# Mutating a minibinder against a bacterial activator of benzoate metabolism

The starting design is a helical, 92-residue minibinder that rests its first two helices against the target, a bacterial transcriptional activator of benzoate metabolism.

Target: MNISEFATRSGVSADTLRYYEKIGVLRQTARNASGHRVFDSRDLDWIAFVLRLKATAMPLADIRRYAELRAQGESTFGERRQMLETHVRYLEERIARDRDHLRNLHAKIAFYAQNDPA

Starting design: GSADAAILREAYASILDVLQQGGDNDDDDNEEIAYIVKRRSKKLSPRGRRYLSALAEAIYRARRENRERGEPYDDIAVLREKLREHLAEIAQ

In silico complex, binder last:
């Protein structure tokens, strides 16, 4: 598929795709005889994974390093696993903090429900 | 001209998509916005380049002010409105 179709299907703008390619998050895309970028379903799977990492607040520098390691093949499985384990720990800590905040909000709501003058 | 207007509209849409992705890392977003500005500016007239740079500066300033207040997401609607205002100015 071309870059326009890939942008539509991935939900990522063509400008962002070019940026990701420039910084190494998106592996340099194959080109057809006319010099146009060509994308396949593996590229969709990869960009979907990148978006999940970004949505859970992994910095682009870390995503870039992960992409660099991925391009080196199976010899980097261990290091990539360690990166994801570190990110999971960060995310678990963030979830725990958000649950504490949610408990505090529930307590506030209960106070207002008990003390509503109406 | 009309070529400038088309390029600026596309840049605006791309920048808005960056902001709407909802990342917690303003520095990553700012780096991407800077890339978009640099790339799109290559095809703009000097006047078009000034408009795009002013838009980017307004975004950078708004995000910094939100961070300093500790309310980075409360002002997304305000940021979108500033972007719309700049597009309207550019269309003149």
């Amino acid at each position: 598929m071309n870059i326009s179709e890939f942008a539509t299907r991935s939900g990522v703008s063509a400008d962002t795709l070019r940026y990701y390619e420039k910084i190494g998050v998106l592996r340099q895309t194959a080109r057809n005889a006319s010099g146009h970028r060509v994308f396949d379903s593996r590229d969709l799977d990869w960009i979907a994974f990148v978006l999940r990492l970004k949505a859970t607040a992994m910095p682009l520098a870390d995503i870039r390093r992960y992409a660099e390691l991925r391009a080196q093949g199976e010899s980097t499985f261990g290091e990539r696993r360690q990166m994801l384990e570190t990110h999971v720990r960060y995310l678990e800590e963030r979830i725990a903090r958000d649950r504490d905040h949610l408990r505090n909000l529930h307590a506030k709501i209960a106070f207002y429900a008990q003390n509503d003058p109406a | 001209g009309s070529a400038d207007a088309a390029i600026l509209r596309e840049a605006y849409a791309s920048i808005l998509d960056v902001l709407q992705q909802g990342g917690d890392n303003d520095d990553d977003d700012n780096e991407e916005i800077a890339y978009i500005v640099k790339r799109r500016s290559k095809k703009l007239s000097p006047r078009g380049r000034r408009y795009l740079s002013a838009l980017a500066e307004a975004i950078y300033r708004a995000r910094r002010e939100n961070r300093e207040r500790g309310e980075p997401y409360d002002d997304i609607a305000v940021l979108r409105e500033k972007l719309r205002e700049h597009l309207a100015e550019i269309a003149q």

Residues belong to the binder unless marked as the target's. Ser14, Ile36, Arg39 and Arg40 surround target Asp15, while Glu32 and Tyr35 lie against target Tyr19. Asp24 and Asp28 reach target Arg94 and Leu60, respectively.

All structures and outcomes here come from computer prediction, not laboratory measurement. Each step modifies the reference, meaning the best design so far, and is compared with it.

## Step 1: Glycine in place of Ala56, arginine in place of Glu57

Q: Both residues sit in helix 3, without steady target contact. What does changing them do?

A: Predicted binding is essentially unchanged, and the reference stays. Neither replacement engages the target, which probably explains why.

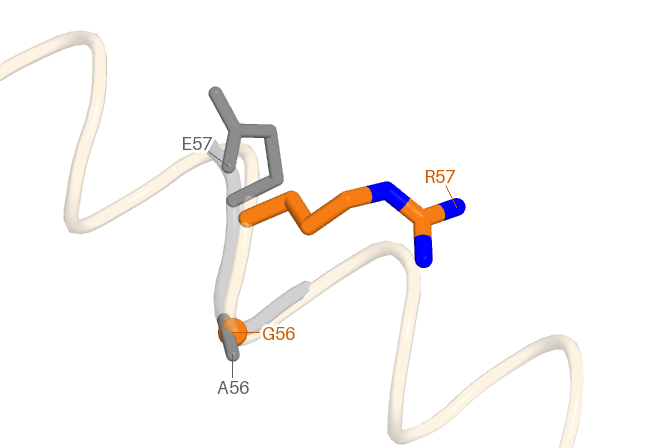
Gly56 and Arg57, with no target residue near enough to draw; close-ups show old side chains gray, new ones orange and target residues blue. Throughout, dashed lines are the polar contacts of just the one model drawn; the description keeps to bonds found in a majority of the models.

## Step 2: Isoleucine in place of Asp28, aspartate in place of Glu31, arginine in place of Glu32

Q: In helix 2, Asp28 hydrogen-bonds to target Leu60's backbone and Glu31 grazes target Tyr19. Glu32 hydrogen-bonds to target Thr16 and salt-bridges target Lys54. What follows?

A: Predicted binding is far weaker, and the binder cannot be placed reliably. Arg32 may repel target Lys54, though its effect is not isolated.

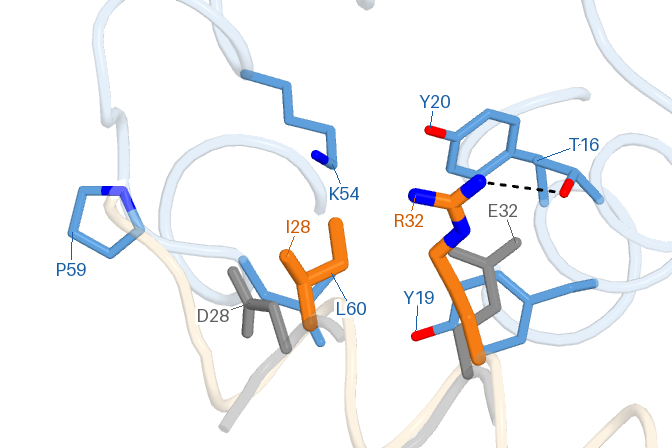
Arg32 and Ile28 with target Thr16, Lys54 and Leu60.

## Step 3: Proline in place of Glu31, leucine in place of Ile36, glutamine in place of Arg39

Q: Glu31 skims target Tyr19, Ile36 rests against target Asp15, and Arg39 salt-bridges that aspartate. How does the variant fare?

A: It comes out far behind in the prediction, with no dependable placement. Proline may disrupt helix 2.

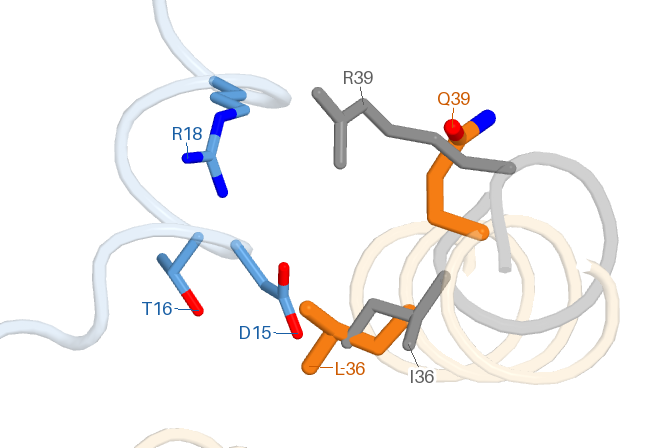
Leu36 and Gln39 with target Asp15 and Arg18.

## Step 4: Glutamine in place of Asp17, alanine in place of Glu31, arginine in place of Glu57

Q: Asp17, in helix 1, brushes target Ser13, Glu31 grazes target Tyr19, and Glu57 has no steady partner. What happens?

A: Predicted binding is stronger, and all three mutations enter the reference. Gln17 hydrogen-bonds to the backbone of target Gly11 and Ser13 and lies against target Val12. Ala31 and Arg57 add no contacts, while Asp29 gains a salt bridge to target Lys54. Glutamine's reach and hydrogen-donating amide plausibly help, but the gain belongs to the set.

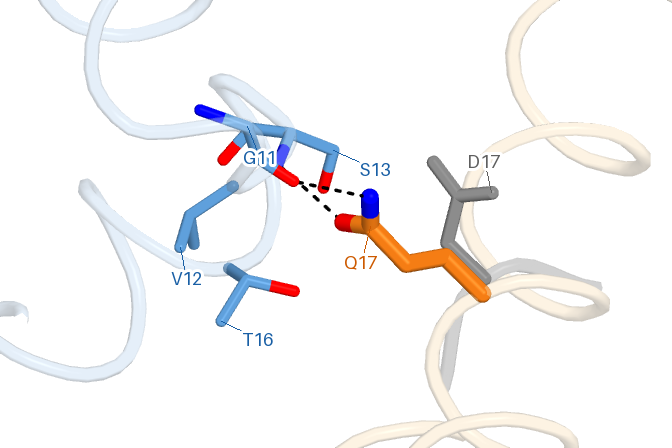
Gln17 with target Gly11, Val12 and Ser13.

## Step 5: Lysine in place of Ser14, leucine in place of Asp24, tyrosine in place of Glu32

Q: Ser14 hydrogen-bonds to target Asp15, while the loop's Asp24 and helix 2's Glu32 salt-bridge target Arg94 and Lys54. What is the effect?

A: The mutations are expected to reduce affinity sharply. No trustworthy arrangement emerges, perhaps because bulkier residues displace these polar pairings.

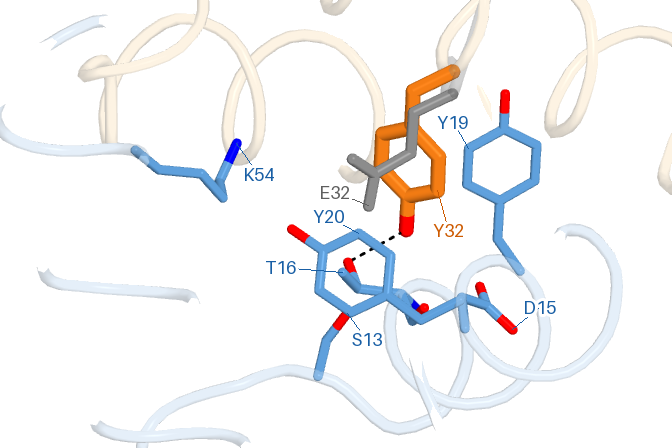
Tyr32 with target Thr16, Tyr19 and Lys54.

## Step 6: Phenylalanine in place of Gln21, valine in place of Glu32, lysine in place of Arg40

Q: Gln21 skims target Gly11 and Leu51, while Glu32 and Arg40 pair with target Lys54 and Asp15. How do the replacements compare?

A: Predicted binding is reduced. Phe21 only brushes the target, and Lys40 keeps its salt bridge. Val32 still touches target Thr16 and Tyr19 but lacks glutamate's hydrogen bond and salt bridge, which may contribute.

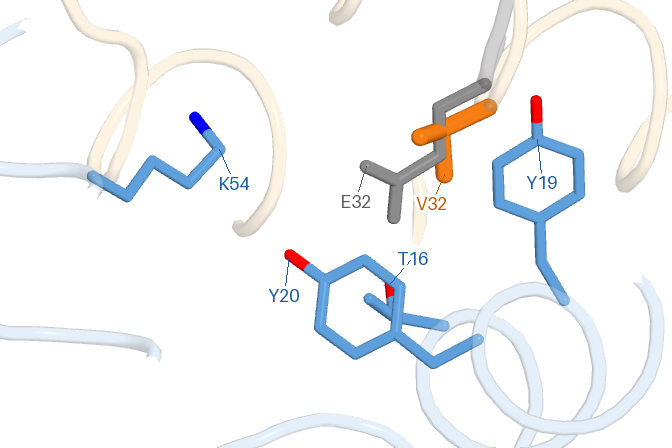
Val32 with target Thr16, Tyr19 and Lys54.

## Step 7: Alanine in place of Ser14, glutamine in place of Glu32, phenylalanine in place of Arg40

Q: Ser14 and Arg40 hold target Asp15, and Glu32 pairs with target Lys54. What results?

A: Predicted binding is much weaker, and the binder's position is uncertain. Depriving target Asp15 of polar partners is one plausible cause.

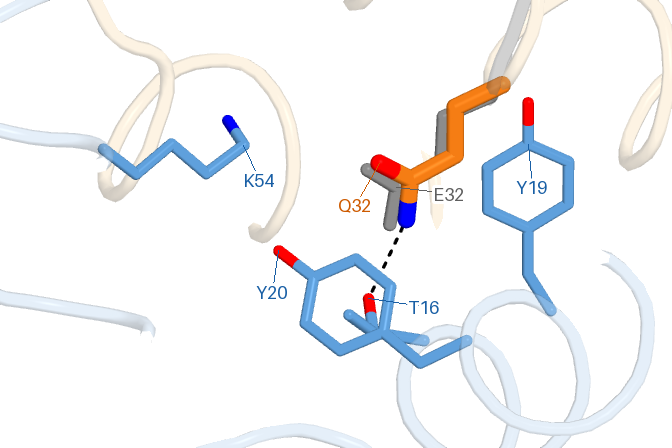
Gln32 with target Thr16, Tyr19 and Lys54.

## Step 8: Valine in place of Glu32, phenylalanine in place of Tyr35

Q: Glu32 bonds with target Thr16 and Lys54, and Tyr35 lies across target Arg18, Tyr19 and Lys22. Which way does this go?

A: Predicted binding is about the same, so the reference stands. Both replacements keep the packing, suggesting that Tyr35's hydroxyl is dispensable. Glu32's polar bonds disappear, possibly offset by Phe35 or by Gln21's new hydrogen bond to target Gly11's backbone.

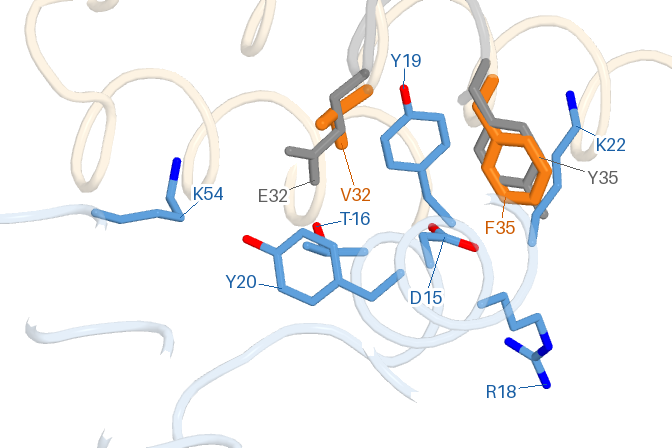
Phe35 and Val32 with target Thr16, Arg18, Tyr19 and Lys22.

## Step 9: Tyrosine in place of Ser14, glutamine in place of Asp29, phenylalanine in place of Glu32

Q: Ser14 bonds with target Asp15, and both acids pair with target Lys54. What is expected?

A: The set is predicted to impair binding severely and yields no reliable complex. Crowding by the rings or loss of both charges could be responsible.

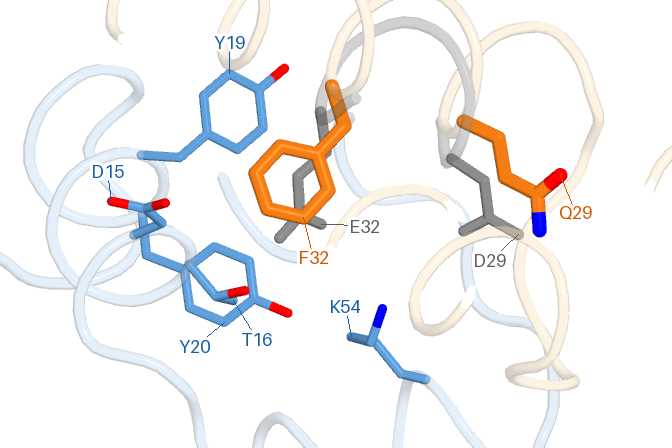
Phe32 and Gln29 with target Tyr19 and Lys54.

## Step 10: Serine in place of Gln17, valine in place of Glu32, glycine in place of Ala56

Q: Gln17 bonds with target Gly11 and Ser13, Glu32 with target Thr16 and Lys54, and Ala56 has no steady contact. Where does this land?

A: It comes out behind in the prediction. Ser17 and Val32 lose those bonds, although Gln21 again reaches target Gly11's backbone. Since Val32 and Gly56 each appear in earlier neutral steps, serine's short reach is a likely factor.

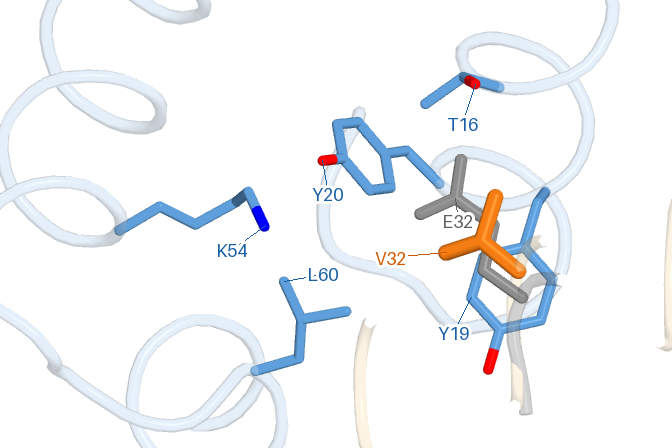
Val32 with target Thr16, Tyr19 and Lys54.

## Step 11: Glutamate in place of Asp28, aspartate in place of Tyr35

Q: Asp28 bonds with target Leu60's backbone, and Tyr35 covers target Arg18, Tyr19 and Lys22. What do these acids do?

A: Predicted binding is greatly reduced. Glu28 preserves its contacts. Asp35 touches target Tyr19 and salt-bridges target Lys22 but covers less surface, and Asp29 loses target Lys54. A new charge pair apparently cannot replace the ring.

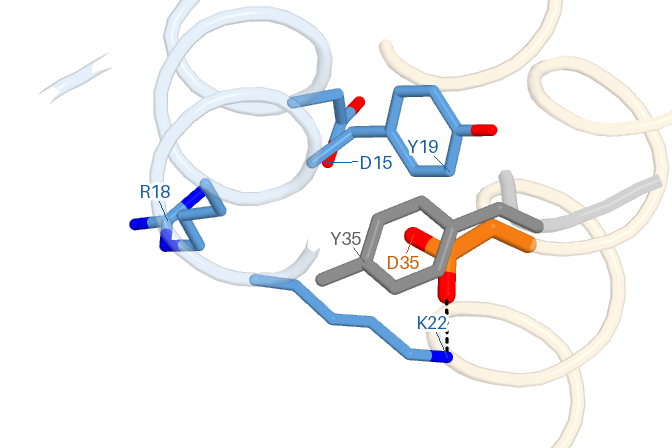
Asp35 with target Arg18, Tyr19 and Lys22.

## Step 12: Proline in place of Glu32, tryptophan in place of Ile36, lysine in place of Arg39

Q: Glu32 meets target Thr16, Tyr19 and Lys54, while Ile36 and Arg39 touch target Asp15 and Arg18. What happens?

A: Predicted binding is far weaker, with no convincing placement. Proline may break helix 2, and tryptophan may be too large.

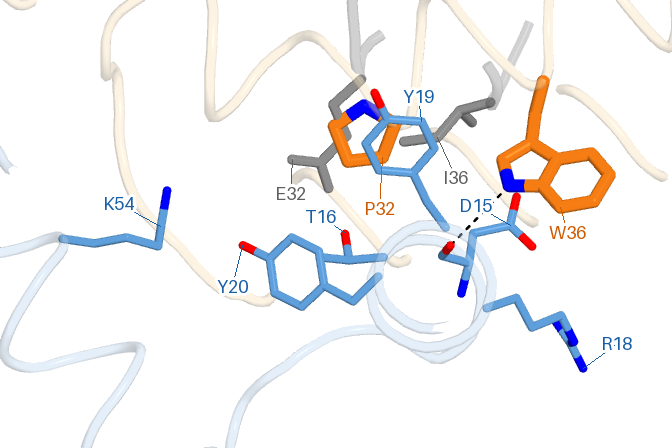
Pro32 and Trp36 with target Asp15, Thr16 and Tyr19.

## Step 13: Glutamate in place of Arg39, phenylalanine in place of Tyr60, histidine in place of Arg63

Q: Arg39 lies against target Arg18, while the other two, in helix 3, lack steady contacts. What follows?

A: The mutations are expected to enhance affinity and are carried forward. None of the new residues steadily touches the target. Relief of repulsion from target Arg18 is plausible, though Arg40 now sits near that charge and the helix 3 mutations may contribute.

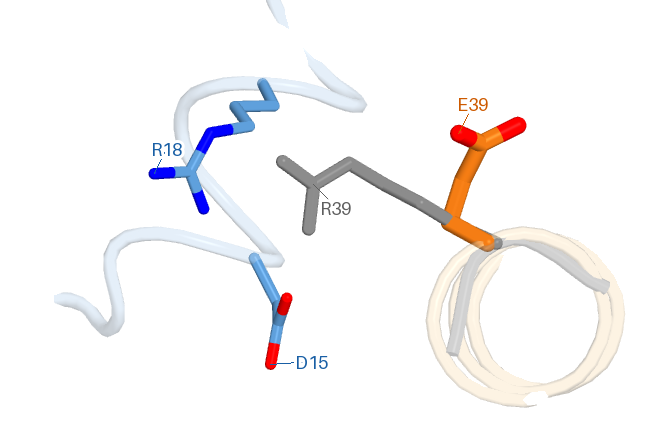
Glu39 with target Asp15 and Arg18.

## Step 14: Glutamate in place of Asp29, proline in place of Ala31, leucine in place of Glu32

Q: Asp29 and Glu32 salt-bridge target Lys54, and Ala31 grazes target Tyr19. How does this compare?

A: Predicted binding is weaker. Pro31 still grazes, and Leu32 keeps the packing without the hydrogen bond. Both bridges vanish, as does Asp24's to target Arg94. Lost charge pairing and helix strain could both matter.

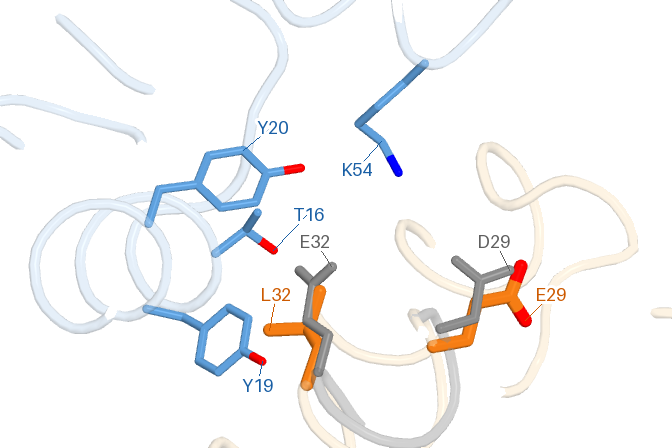
Leu32 and Glu29 with target Thr16, Tyr19 and Lys54.

## Step 15: Isoleucine in place of Gln21, tyrosine in place of Leu83

Q: Gln21, in helix 1, skims target Gly11 and Leu51, while Leu83, in helix 4, has no steady contact. What results?

A: Predicted binding is improved, and both mutations join the reference. Ile21 nestles against target Leu51 and Lys54, and Gly22's backbone hydrogen-bonds to that lysine. Asp24 loses target Arg94, and Tyr83 stays uninvolved. Added nonpolar contact probably helps, though neither mutation is tested alone.

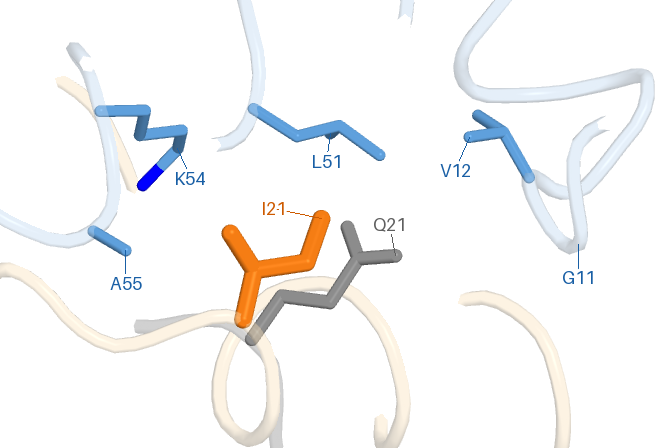
Ile21 with target Leu51 and Lys54.

## Step 16: Aspartate in place of Glu10, glutamate in place of Gln17, arginine in place of Glu32

Q: Glu10 brushes target Asp15, Gln17 bonds with target Gly11 and Ser13, and Glu32 meets target Thr16 and Tyr19. What is the effect?

A: The variant falls far behind in the prediction and cannot be positioned reliably. Glu17 lacks glutamine's hydrogen-donating amide, and Arg32 brings positive charge toward target Lys54; either could hurt.

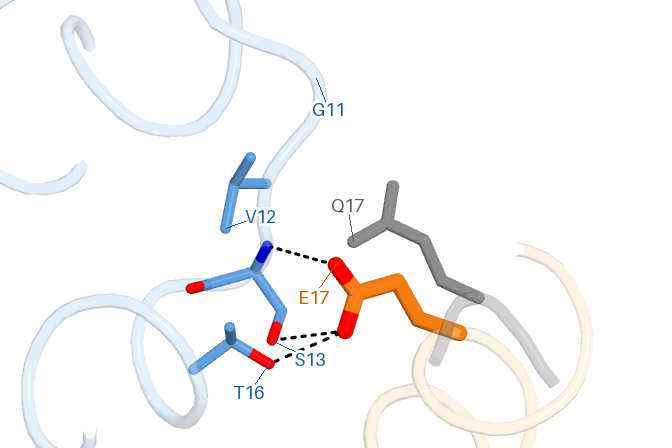
Glu17 with target Gly11, Val12 and Ser13.

## The final design and what the target wants

The best design comes from step 15 and combines the mutations of steps 4, 13 and 15. Its predicted binding is far stronger than the starting design's, and its interface is confidently modelled.

Final design: GSADAAILREAYASILQVLQIGGDNDDDDNAEIAYIVKERSKKLSPRGRRYLSALARAIFRAHRENRERGEPYDDIAVLREKYREHLAEIAQ

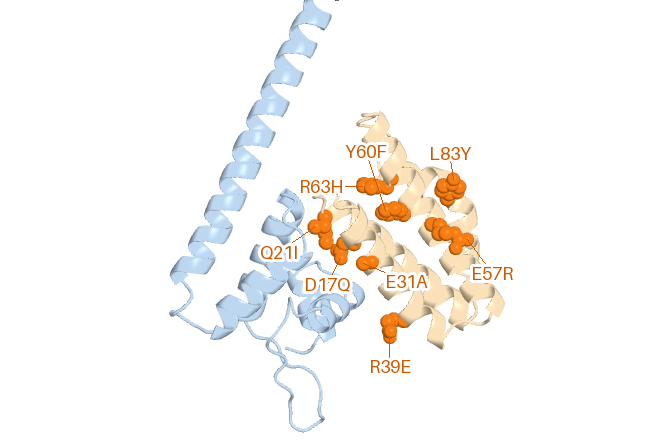
The whole final complex, with the target pale blue, the binder pale orange and side chains that differ from the start as orange spheres.

On helix 1, the predictions favor a small polar Ser14 beside target Asp15, an amide at position 17 for the backbone of target Gly11 and Ser13, and a nonpolar Ile21 against target Leu51 and Lys54.

On helix 2, they favor acids at 28, 29 and 32, facing target Leu60's backbone, Lys54 and Thr16, respectively. They also favor an aromatic ring at 35 over target Arg18, Tyr19 and Lys22, with Ile36 and a positive residue at 40 beside target Asp15.

They argue against proline in helix 2, bulk at 14, aspartate at 35, positive charge at 39, and arginine or aromatics at 32, where valine is tolerated in only one combination. Because every step combines mutations, these single-position preferences remain inferences.